# A nanobody on a TetR/AcrR family regulator: replacements at the interface

Target, a TetR/AcrR family transcriptional regulator from Bacteroidota: MEDKEVKDKILAGSEALFMKYGIRSVSMDDIARHLSVSKKTLYQHFADKDELVTVMSQEHMKRDIKEYEQIERESENSIDELNKISVRLRCDMEEMNPSLLFDLQKFHPKAWALWQQHKSESIMSSIVRNLNQGISEGYFREDIHPEVLALSRLILIESAFDERIFPKDKFNLAQVQSQFFDHFVYGLCTDKGRKLYQKYKDHSDQPNKPIHKTTKHESIL
Starting binder, a nanobody: QVQLVESGGGVVQAGGSLRLSCAASGSSFSTYSMAWYRQAPGNVRRLVAAIRRFGKPINYEDSVRGRFTISRDNAENTVSLQMNSLKPEDTAIYYCNVAGGPRNRYGGDRSWGQGTQVTVSS

The site on the target combined helical residues, among them Glu69, Glu72, Arg73, Val128, Arg129, Asn132, Gln133, Ser136 and Glu137, with loop residues such as Ser75, Glu142, Asp143, Ile144 and His145. It was rich in acids, with two arginines set among them.

The starting nanobody met this surface with all three of its variable loops. In CDR1, Tyr32 lay against the target's Val128 and Arg129. In CDR2, Arg52 hydrogen-bonded to the backbone of Ser75, Arg53 formed a salt bridge with Glu72 despite the nearby Arg129, Phe54 rested on Glu69, Glu72 and Arg73, and Ile58 covered Gln133 and Glu137. In CDR3, Arg103 paired with Glu142, Asn104 touched Ile135 and hydrogen-bonded to the backbone of Glu142 and Ile144, and Tyr106 covered Asp143, Ile144 and His145.

Structures and effects alike are computed, not measured: they are likely, but remain untested. Each candidate below carried one or two replacements made on the template, the best design so far, and became the new template only if it was predicted to bind better.

## 1. Arginine 52 to tyrosine

In silico, the arginine 52 to tyrosine variant's affinity declined relative to the template. In the template, this CDR2 side chain hydrogen-bonded to the backbone of the target's Ser75. The model could not place the tyrosine reliably, so its new contacts are unknown. One inference is that the broad ring fitted poorly here. The template was unchanged.

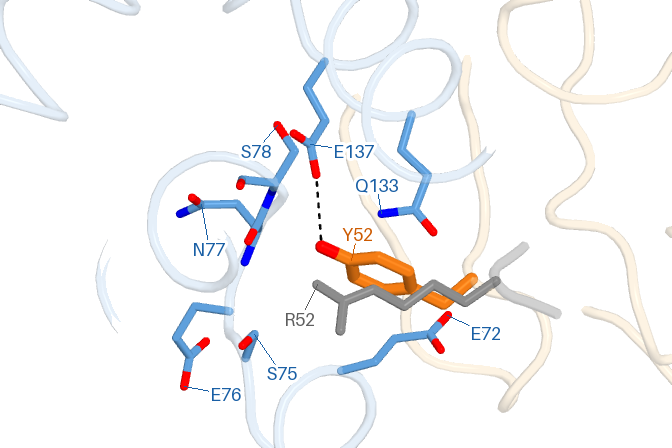
Arginine 52 to tyrosine, with the old side chain in gray, the new one in orange and target residues, including Glu72, Ser75 and Glu76, in blue. Here and below, any dashes link polar atoms that lie close in one sampled model; the text follows the consensus of the predictions, so the two can differ.

## 2. Tyrosine 32 to tryptophan

Once tyrosine 32 was changed to tryptophan, the binder was expected to grip the target about as tightly as the template did. Tyr32, in CDR1, lay against the target's Val128 and Arg129, and Trp32 covered the same two residues. Both side chains are large and aromatic, which probably explains why one could stand in for the other. With no predicted gain, the replacement was not carried forward.

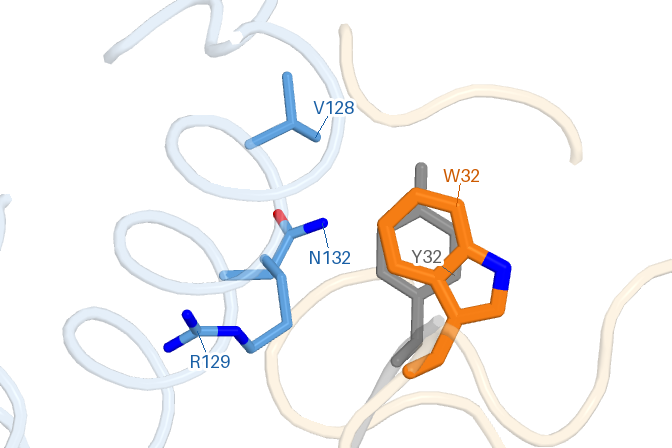
Tyrosine 32 to tryptophan, beside the target's Val128, Arg129 and Asn132.

## 3. Phenylalanine 54 to tryptophan, with glycine 100 to tyrosine

For the candidate joining phenylalanine 54 to tryptophan with glycine 100 to tyrosine, the predicted outcome was a binder likely looser than the template. Phe54, in CDR2, had rested on the target's Glu69, Glu72 and Arg73. Gly100, in CDR3, had only grazed Asn132, Ile135 and Ser136. Neither new ring was positioned with confidence. Tyrosine is far bulkier than glycine and may have crowded the helix, but the pair was tested together and the fault cannot be assigned. The template stayed in place.

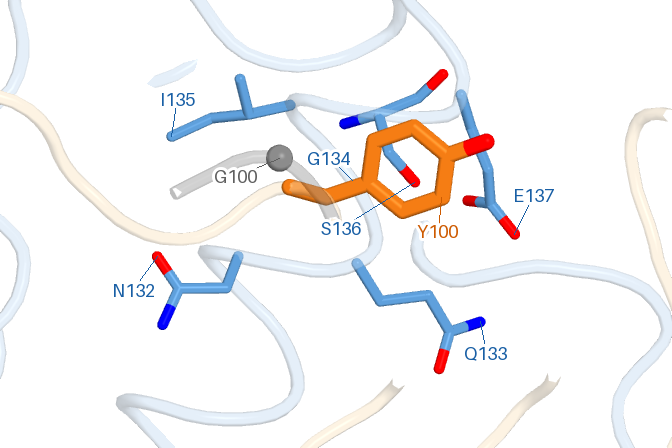
Glycine 100 to tyrosine, laid onto the earlier design's pose near the target's Asn132, Gln133, Ile135 and Ser136.

## 4. Phenylalanine 54 to leucine, with asparagine 59 to arginine

If the binder took on phenylalanine 54 to leucine and asparagine 59 to arginine, its engagement with the target was likely to be impaired. Phe54 again supplied the template's contact with the target's Glu69, Glu72 and Arg73, while Asn59, also in CDR2, made only slight contact with Ser136. The model settled on no clear position for either new side chain. Leucine is greasy but lacks an aromatic ring, a possible reason for the decline, though arginine 59 may share the blame. Neither replacement was kept.

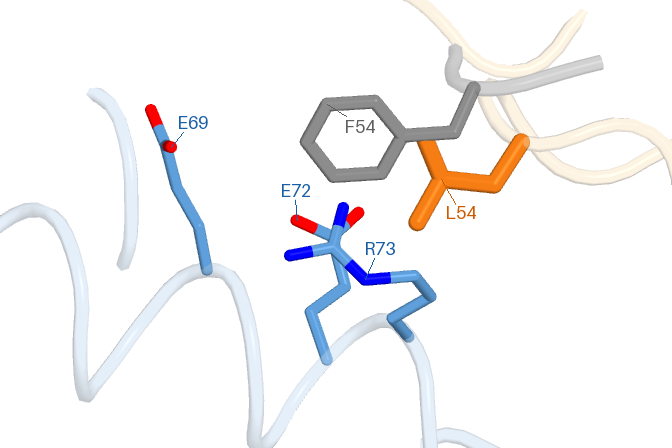
Phenylalanine 54 to leucine, facing the target's Glu69, Glu72 and Arg73.

## 5. Phenylalanine 54 to histidine, with alanine 99 to proline

In silico, the affinity of the variant with phenylalanine 54 to histidine and alanine 99 to proline declined relative to the template. Position 54 faced the target's Glu69, Glu72 and Arg73. Ala99, in CDR3, lay at the margin of Asn132, Gln133 and Ser136. Both replacements were modelled without a trustworthy placement. Histidine is smaller and more polar than phenylalanine and may have covered the surface less well, but proline 99 could equally have done the harm. The template did not change.

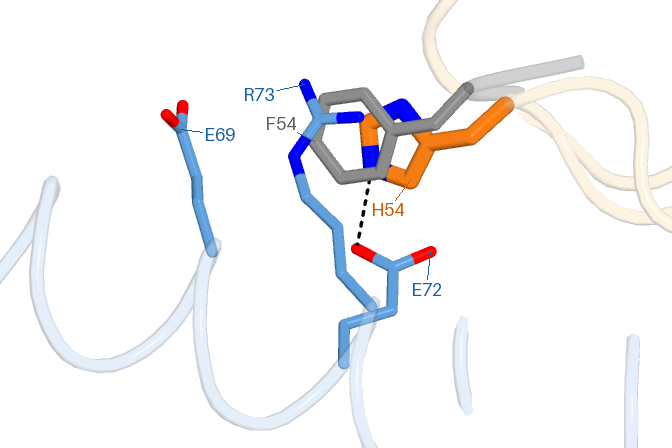
Phenylalanine 54 to histidine, facing the target's Glu69, Glu72 and Arg73.

## 6. Alanine 99 to leucine, with glycine 100 to arginine

Once alanine 99 became leucine and glycine 100 became arginine, the binder was expected to grip the target much more tightly than the template did. The two small CDR3 residues had merely skimmed the helix. Now Leu99 nestled against the target's Ser136 and Arg100 against Asn132. Nearby, Pro102 gained contact with Glu142, while Asn104 gave up Ile135 and its hydrogen bonds to the backbone of Glu142 and Ile144. The larger side chains probably filled space that alanine and glycine had left open, although their shares cannot be separated. Both were carried forward into the new template.

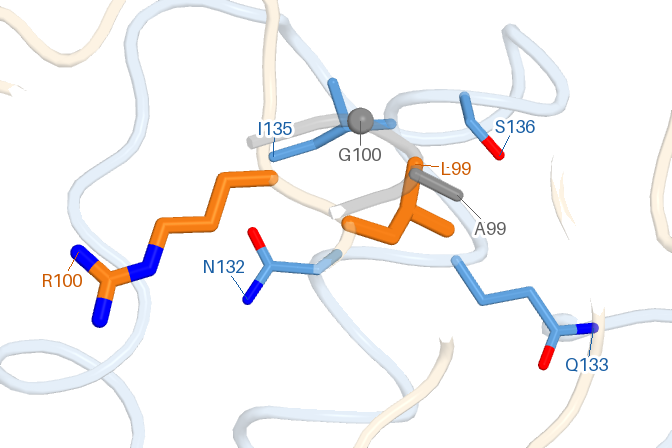
Alanine 99 to leucine and glycine 100 to arginine, near the target's Asn132, Gln133, Ile135 and Ser136.

## 7. Arginine 53 to lysine, with proline 102 to methionine

For arginine 53 to lysine combined with proline 102 to methionine, the predicted outcome was a binder likely much looser than the template. Arg53, in CDR2, now formed salt bridges with the target's Glu69 and Glu72 and also lay against Arg129. Pro102, in CDR3, touched Glu142. Neither lysine nor methionine received a dependable position. Lysine keeps the positive charge, so loss of charge cannot be the explanation, and the contacts do not show which replacement was responsible. The template was retained.

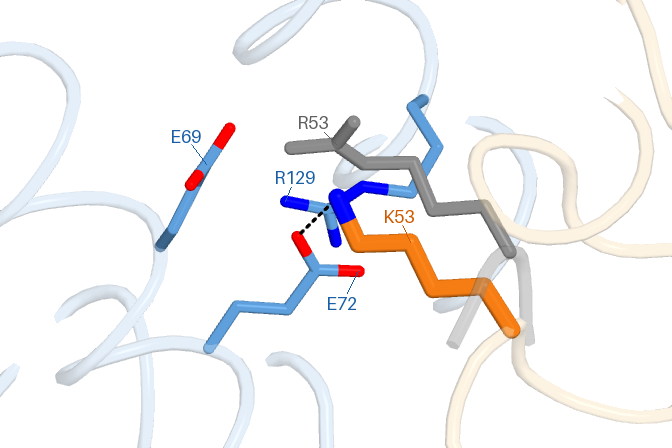
Arginine 53 to lysine, among the target's Glu69, Glu72 and Arg129.

## 8. Arginine 52 to glycine

If the binder took on arginine 52 to glycine, its engagement with the target was likely to be enhanced. In the template, the Arg52 side chain hydrogen-bonded to the backbone of the target's Glu72, Ser75 and Glu76. Gly52 made no lasting contact, yet the Lys56 side chain gained a hydrogen bond to the backbone of Ser75. Removing a large side chain may have made room for this exchange, which would also fit the poor forecast for the bulky tyrosine 52. Glycine 52 passed into the new template.

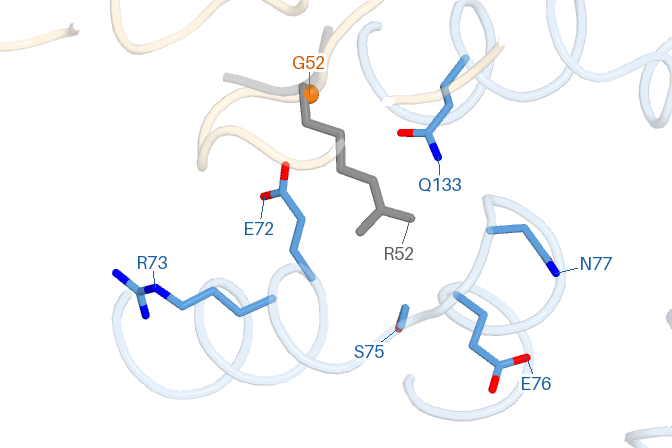
Arginine 52 to glycine, near the target's Glu72, Ser75, Glu76 and Gln133.

## 9. Arginine 53 to phenylalanine

In silico, the arginine 53 to phenylalanine variant's affinity declined greatly relative to the template. Arg53 formed a salt bridge with the target's Glu72 and lay against Arg129, tolerating the like charge there. The phenylalanine had no reliable modelled position. It carries no charge and so cannot form a salt bridge with an acid, which is the likeliest reason for the loss. The template kept its arginine.

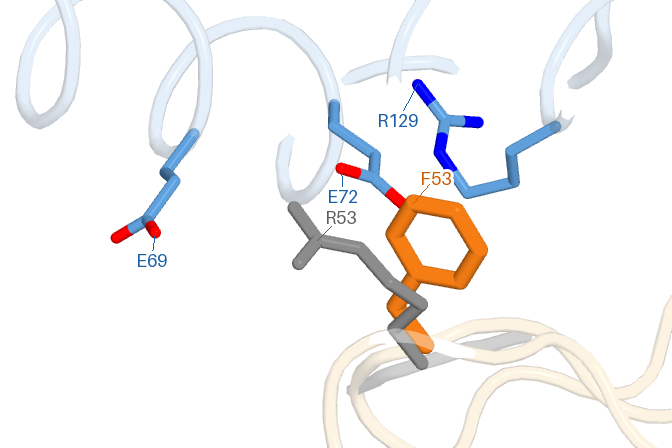
Arginine 53 to phenylalanine, laid onto the earlier design's pose among the target's Glu69, Glu72 and Arg129.

## 10. Phenylalanine 54 to tryptophan, with asparagine 104 to glutamate

Once phenylalanine 54 was changed to tryptophan and asparagine 104 to glutamate, the binder was expected to grip the target far more loosely than the template did. Trp54 kept the contacts of Phe54 with the target's Glu69, Glu72 and Arg73 and added a hydrogen bond to Glu72. Glu104, replacing a CDR3 asparagine that had lain loosely near Asn132, His145, Pro146 and Glu147, hydrogen-bonded to Asn132 but pressed against Glu147. Elsewhere, Lys56 lost its bond to the backbone of Ser75, and Ile58 lost Gln133 and Glu137. Placing one acid against another was probably unfavorable, but tryptophan 54 cannot be cleared. Neither replacement was adopted.

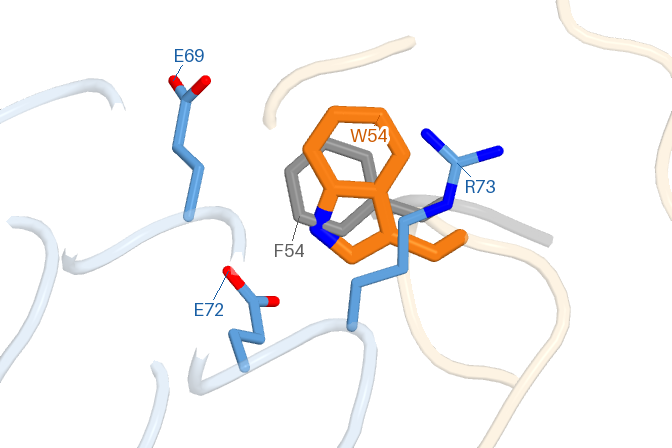
Phenylalanine 54 to tryptophan, facing the target's Glu69, Glu72 and Arg73.

## 11. Asparagine 59 to histidine

For asparagine 59 to histidine, the predicted outcome was a binder likely much looser than the template. In the current template, the Asn59 side chain hydrogen-bonded to the backbone of the target's Ser136. Histidine is also polar, but the model found no convincing position for it. Its larger ring may not have fitted where asparagine did. Asparagine 59 remained in the template.

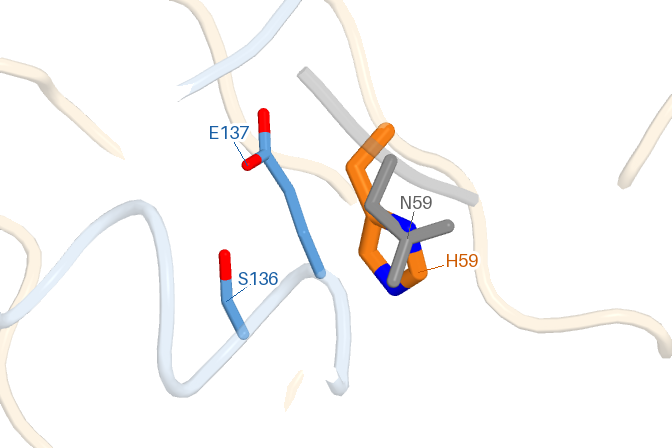
Asparagine 59 to histidine, beside the target's Ser136 and Glu137.

## 12. Leucine 99 to proline, with arginine 100 to glycine

If the binder took on leucine 99 to proline and arginine 100 to glycine, its engagement with the target was likely to be severely impaired. Leu99 had covered the target's Gln133 and Ser136, and Arg100 had lain against Asn132. Their replacements could not be placed with assurance. Both are smaller and probably left part of the helix uncovered, though the two effects were not separated. The template still carried leucine 99 and arginine 100.

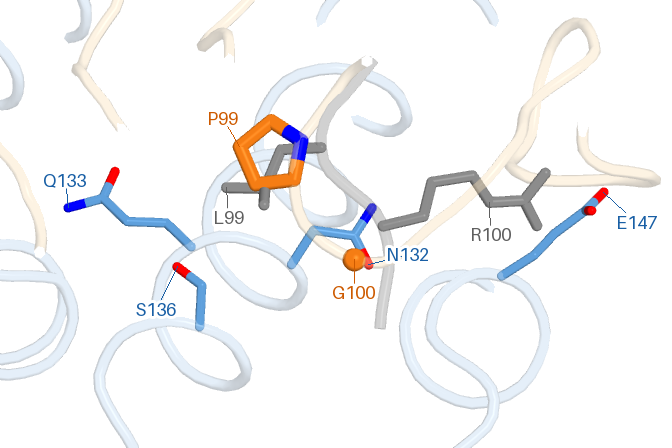
Leucine 99 to proline and arginine 100 to glycine, near the target's Asn132, Gln133, Ser136 and Glu147.

## 13. Phenylalanine 54 to leucine, with asparagine 59 to leucine

In silico, the affinity of the variant with leucine at both position 54 and position 59 declined greatly relative to the template. Phe54 had covered the target's Glu69, Glu72 and Arg73, and the Asn59 side chain had bonded to the backbone of Ser136. Neither leucine was located with confidence. A leucine side chain cannot form hydrogen bonds, so the link from position 59 would be lost, but the change at 54 may have mattered as much. The template was left as it was.

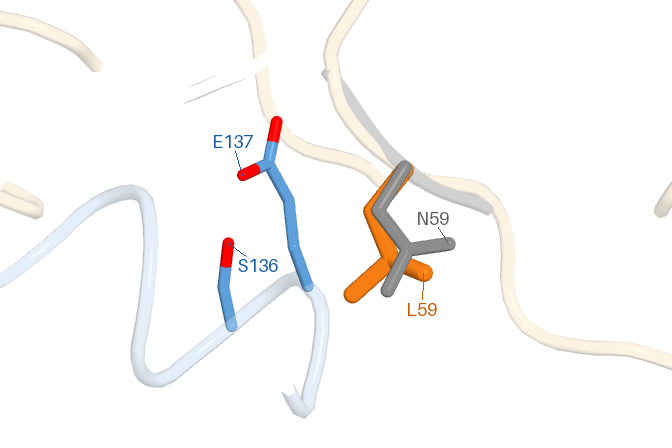
Asparagine 59 to leucine, laid onto the earlier design's pose beside the target's Ser136 and Glu137.

## 14. Arginine 100 to serine, with proline 102 to histidine

Once arginine 100 was changed to serine and proline 102 to histidine, the binder was expected to grip the target more loosely than the template did. Arg100 had lain against the target's Asn132, which Ser100 scarcely reached. His102 kept the contact of Pro102 with Glu142 and added Pro146. One contact was weakened and another extended, so the contacts alone do not account for the decline. Neither replacement was retained.

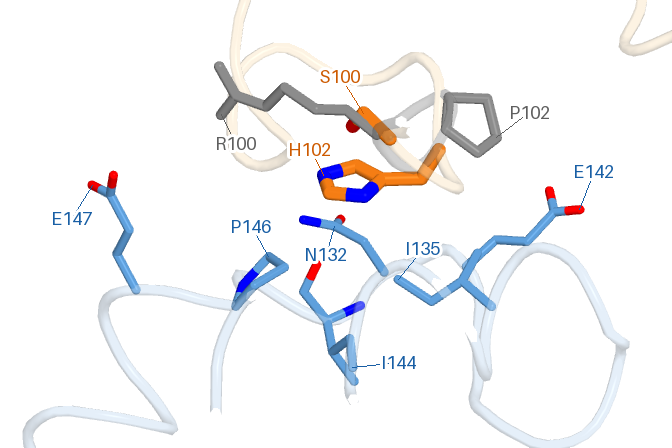
Arginine 100 to serine and proline 102 to histidine, near the target's Asn132, Glu142, Pro146 and Glu147.

## 15. Phenylalanine 54 to leucine

For phenylalanine 54 to leucine on its own, the predicted outcome was a binder likely much looser than the template. The ring of Phe54 rested on the target's Glu69, Glu72 and Arg73, and the model gave leucine no firm place there. With nothing else altered, the forecast loss belongs to this position. Leucine is also hydrophobic, so the missing aromatic ring is the likelier cause. The template kept phenylalanine 54.

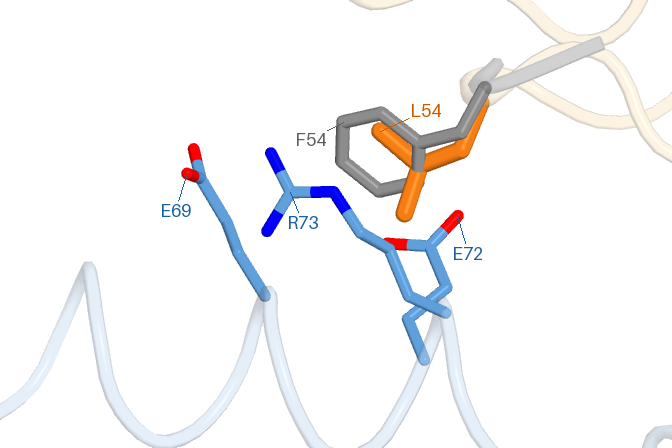
Phenylalanine 54 to leucine, laid onto the earlier design's pose against the target's Glu69, Glu72 and Arg73.

## 16. Serine 33 to valine, with arginine 100 to glycine

If the binder took on serine 33 to valine and arginine 100 to glycine, its engagement with the target was likely to be severely impaired. Ser33, in CDR1, had only brushed the target's Arg129, whereas Val33 lay firmly against it. Gly100 kept little of Arg100's contact with Asn132. Arg53 also lost its packing against Arg129, and Pro102 its contact with Glu142. A greasy valine beside a charged arginine is a doubtful exchange, but the two replacements were not tested apart. The template was unchanged.

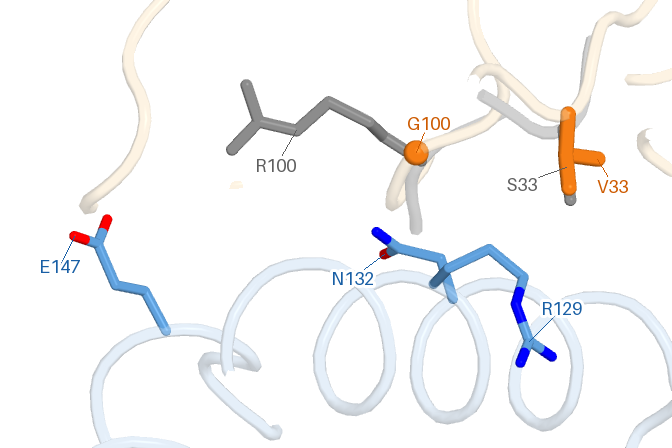
Serine 33 to valine and arginine 100 to glycine, near the target's Arg129, Asn132 and Glu147.

## 17. Asparagine 104 to serine, with arginine 110 to asparagine

In silico, the affinity of the variant with asparagine 104 to serine and arginine 110 to asparagine improved over the template. Asn104 had sat loosely near the target's Asn132, His145, Pro146 and Glu147. Ser104 hydrogen-bonded to Asn132 and Glu147 and lay against Pro146. The backbone of Arg105 gained a hydrogen bond to Glu147, and Tyr106 moved onto Val128 and Arg129, while Arg100 lost its contact with Asn132. Position 110, also in CDR3, had no steady target contact before or after. Serine is small, polar and uncharged, which probably suited a place beside an acid, though any share due to asparagine 110 is unknown. Both replacements entered the template.

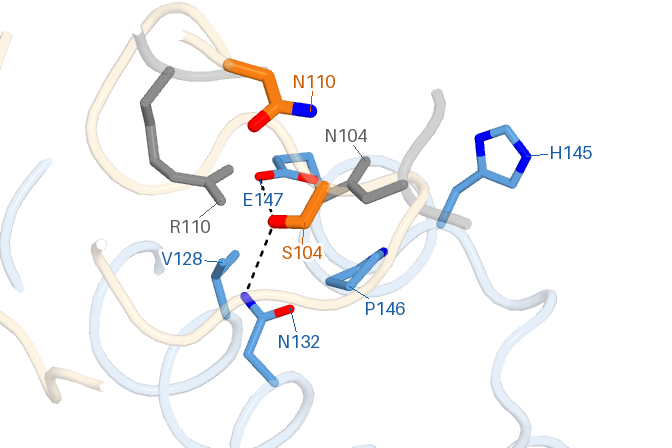
Asparagine 104 to serine and arginine 110 to asparagine, with the target's Val128, Asn132, His145, Pro146 and Glu147.

## The final design

The best design overall was the template as it stood after candidate 17. It carried glycine 52, leucine 99, arginine 100, serine 104 and asparagine 110, and was predicted to bind far better than the starting nanobody.

Final binder: QVQLVESGGGVVQAGGSLRLSCAASGSSFSTYSMAWYRQAPGNVRRLVAAIGRFGKPINYEDSVRGRFTISRDNAENTVSLQMNSLKPEDTAIYYCNVLRGPRSRYGGDNSWGQGTQVTVSS

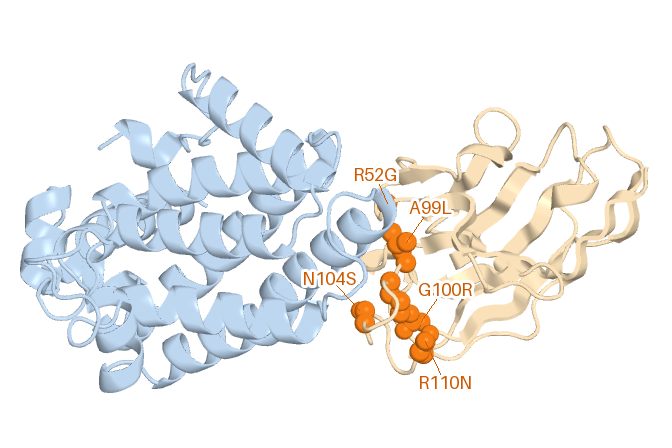
The whole final complex, with the target in pale blue, the binder in pale orange and the side chains that differ from the start as orange spheres.

## What this target wants from a binder

The predictions favor a CDR2 that sets an aromatic ring and a positive charge against the target's acidic helix. Position 54 should be phenylalanine, over Glu69, Glu72 and Arg73. Leucine was predicted to be much worse there even alone, while histidine and tryptophan appeared only in losing pairs. Position 53 should be arginine, bridging Glu69 and Glu72. Phenylalanine alone was forecast to be far worse, and lysine fared badly too, though only alongside another change.

Position 59 favors asparagine, whose side chain reaches the backbone of Ser136. Histidine alone was predicted to cost much, and arginine and leucine did no better in pairs. Position 52 favors glycine over arginine, and tyrosine is best avoided. Lys56, bonded to the backbone of Ser75, and Ile58, on Gln133 and Glu137, complete this side.

In CDR3, leucine 99 on Gln133 and Ser136 is favored together with arginine 100. Every pair that undid one or both was predicted to lose, but their separate worth is unresolved, and Arg100's contact with Asn132 was absent from the final design. Position 104 seems to want a small, neutral, polar side chain near Asn132 and Glu147. Serine came with a gain and glutamate with a large loss, each in a pair. Tyr106 covers Val128 and Arg129 in the final design. In CDR1, tyrosine and tryptophan looked interchangeable at position 32.

Above all, the predictions advise against removing the ring at 54 or the arginine at 53, enlarging position 59, or bringing a new acid up to Glu147.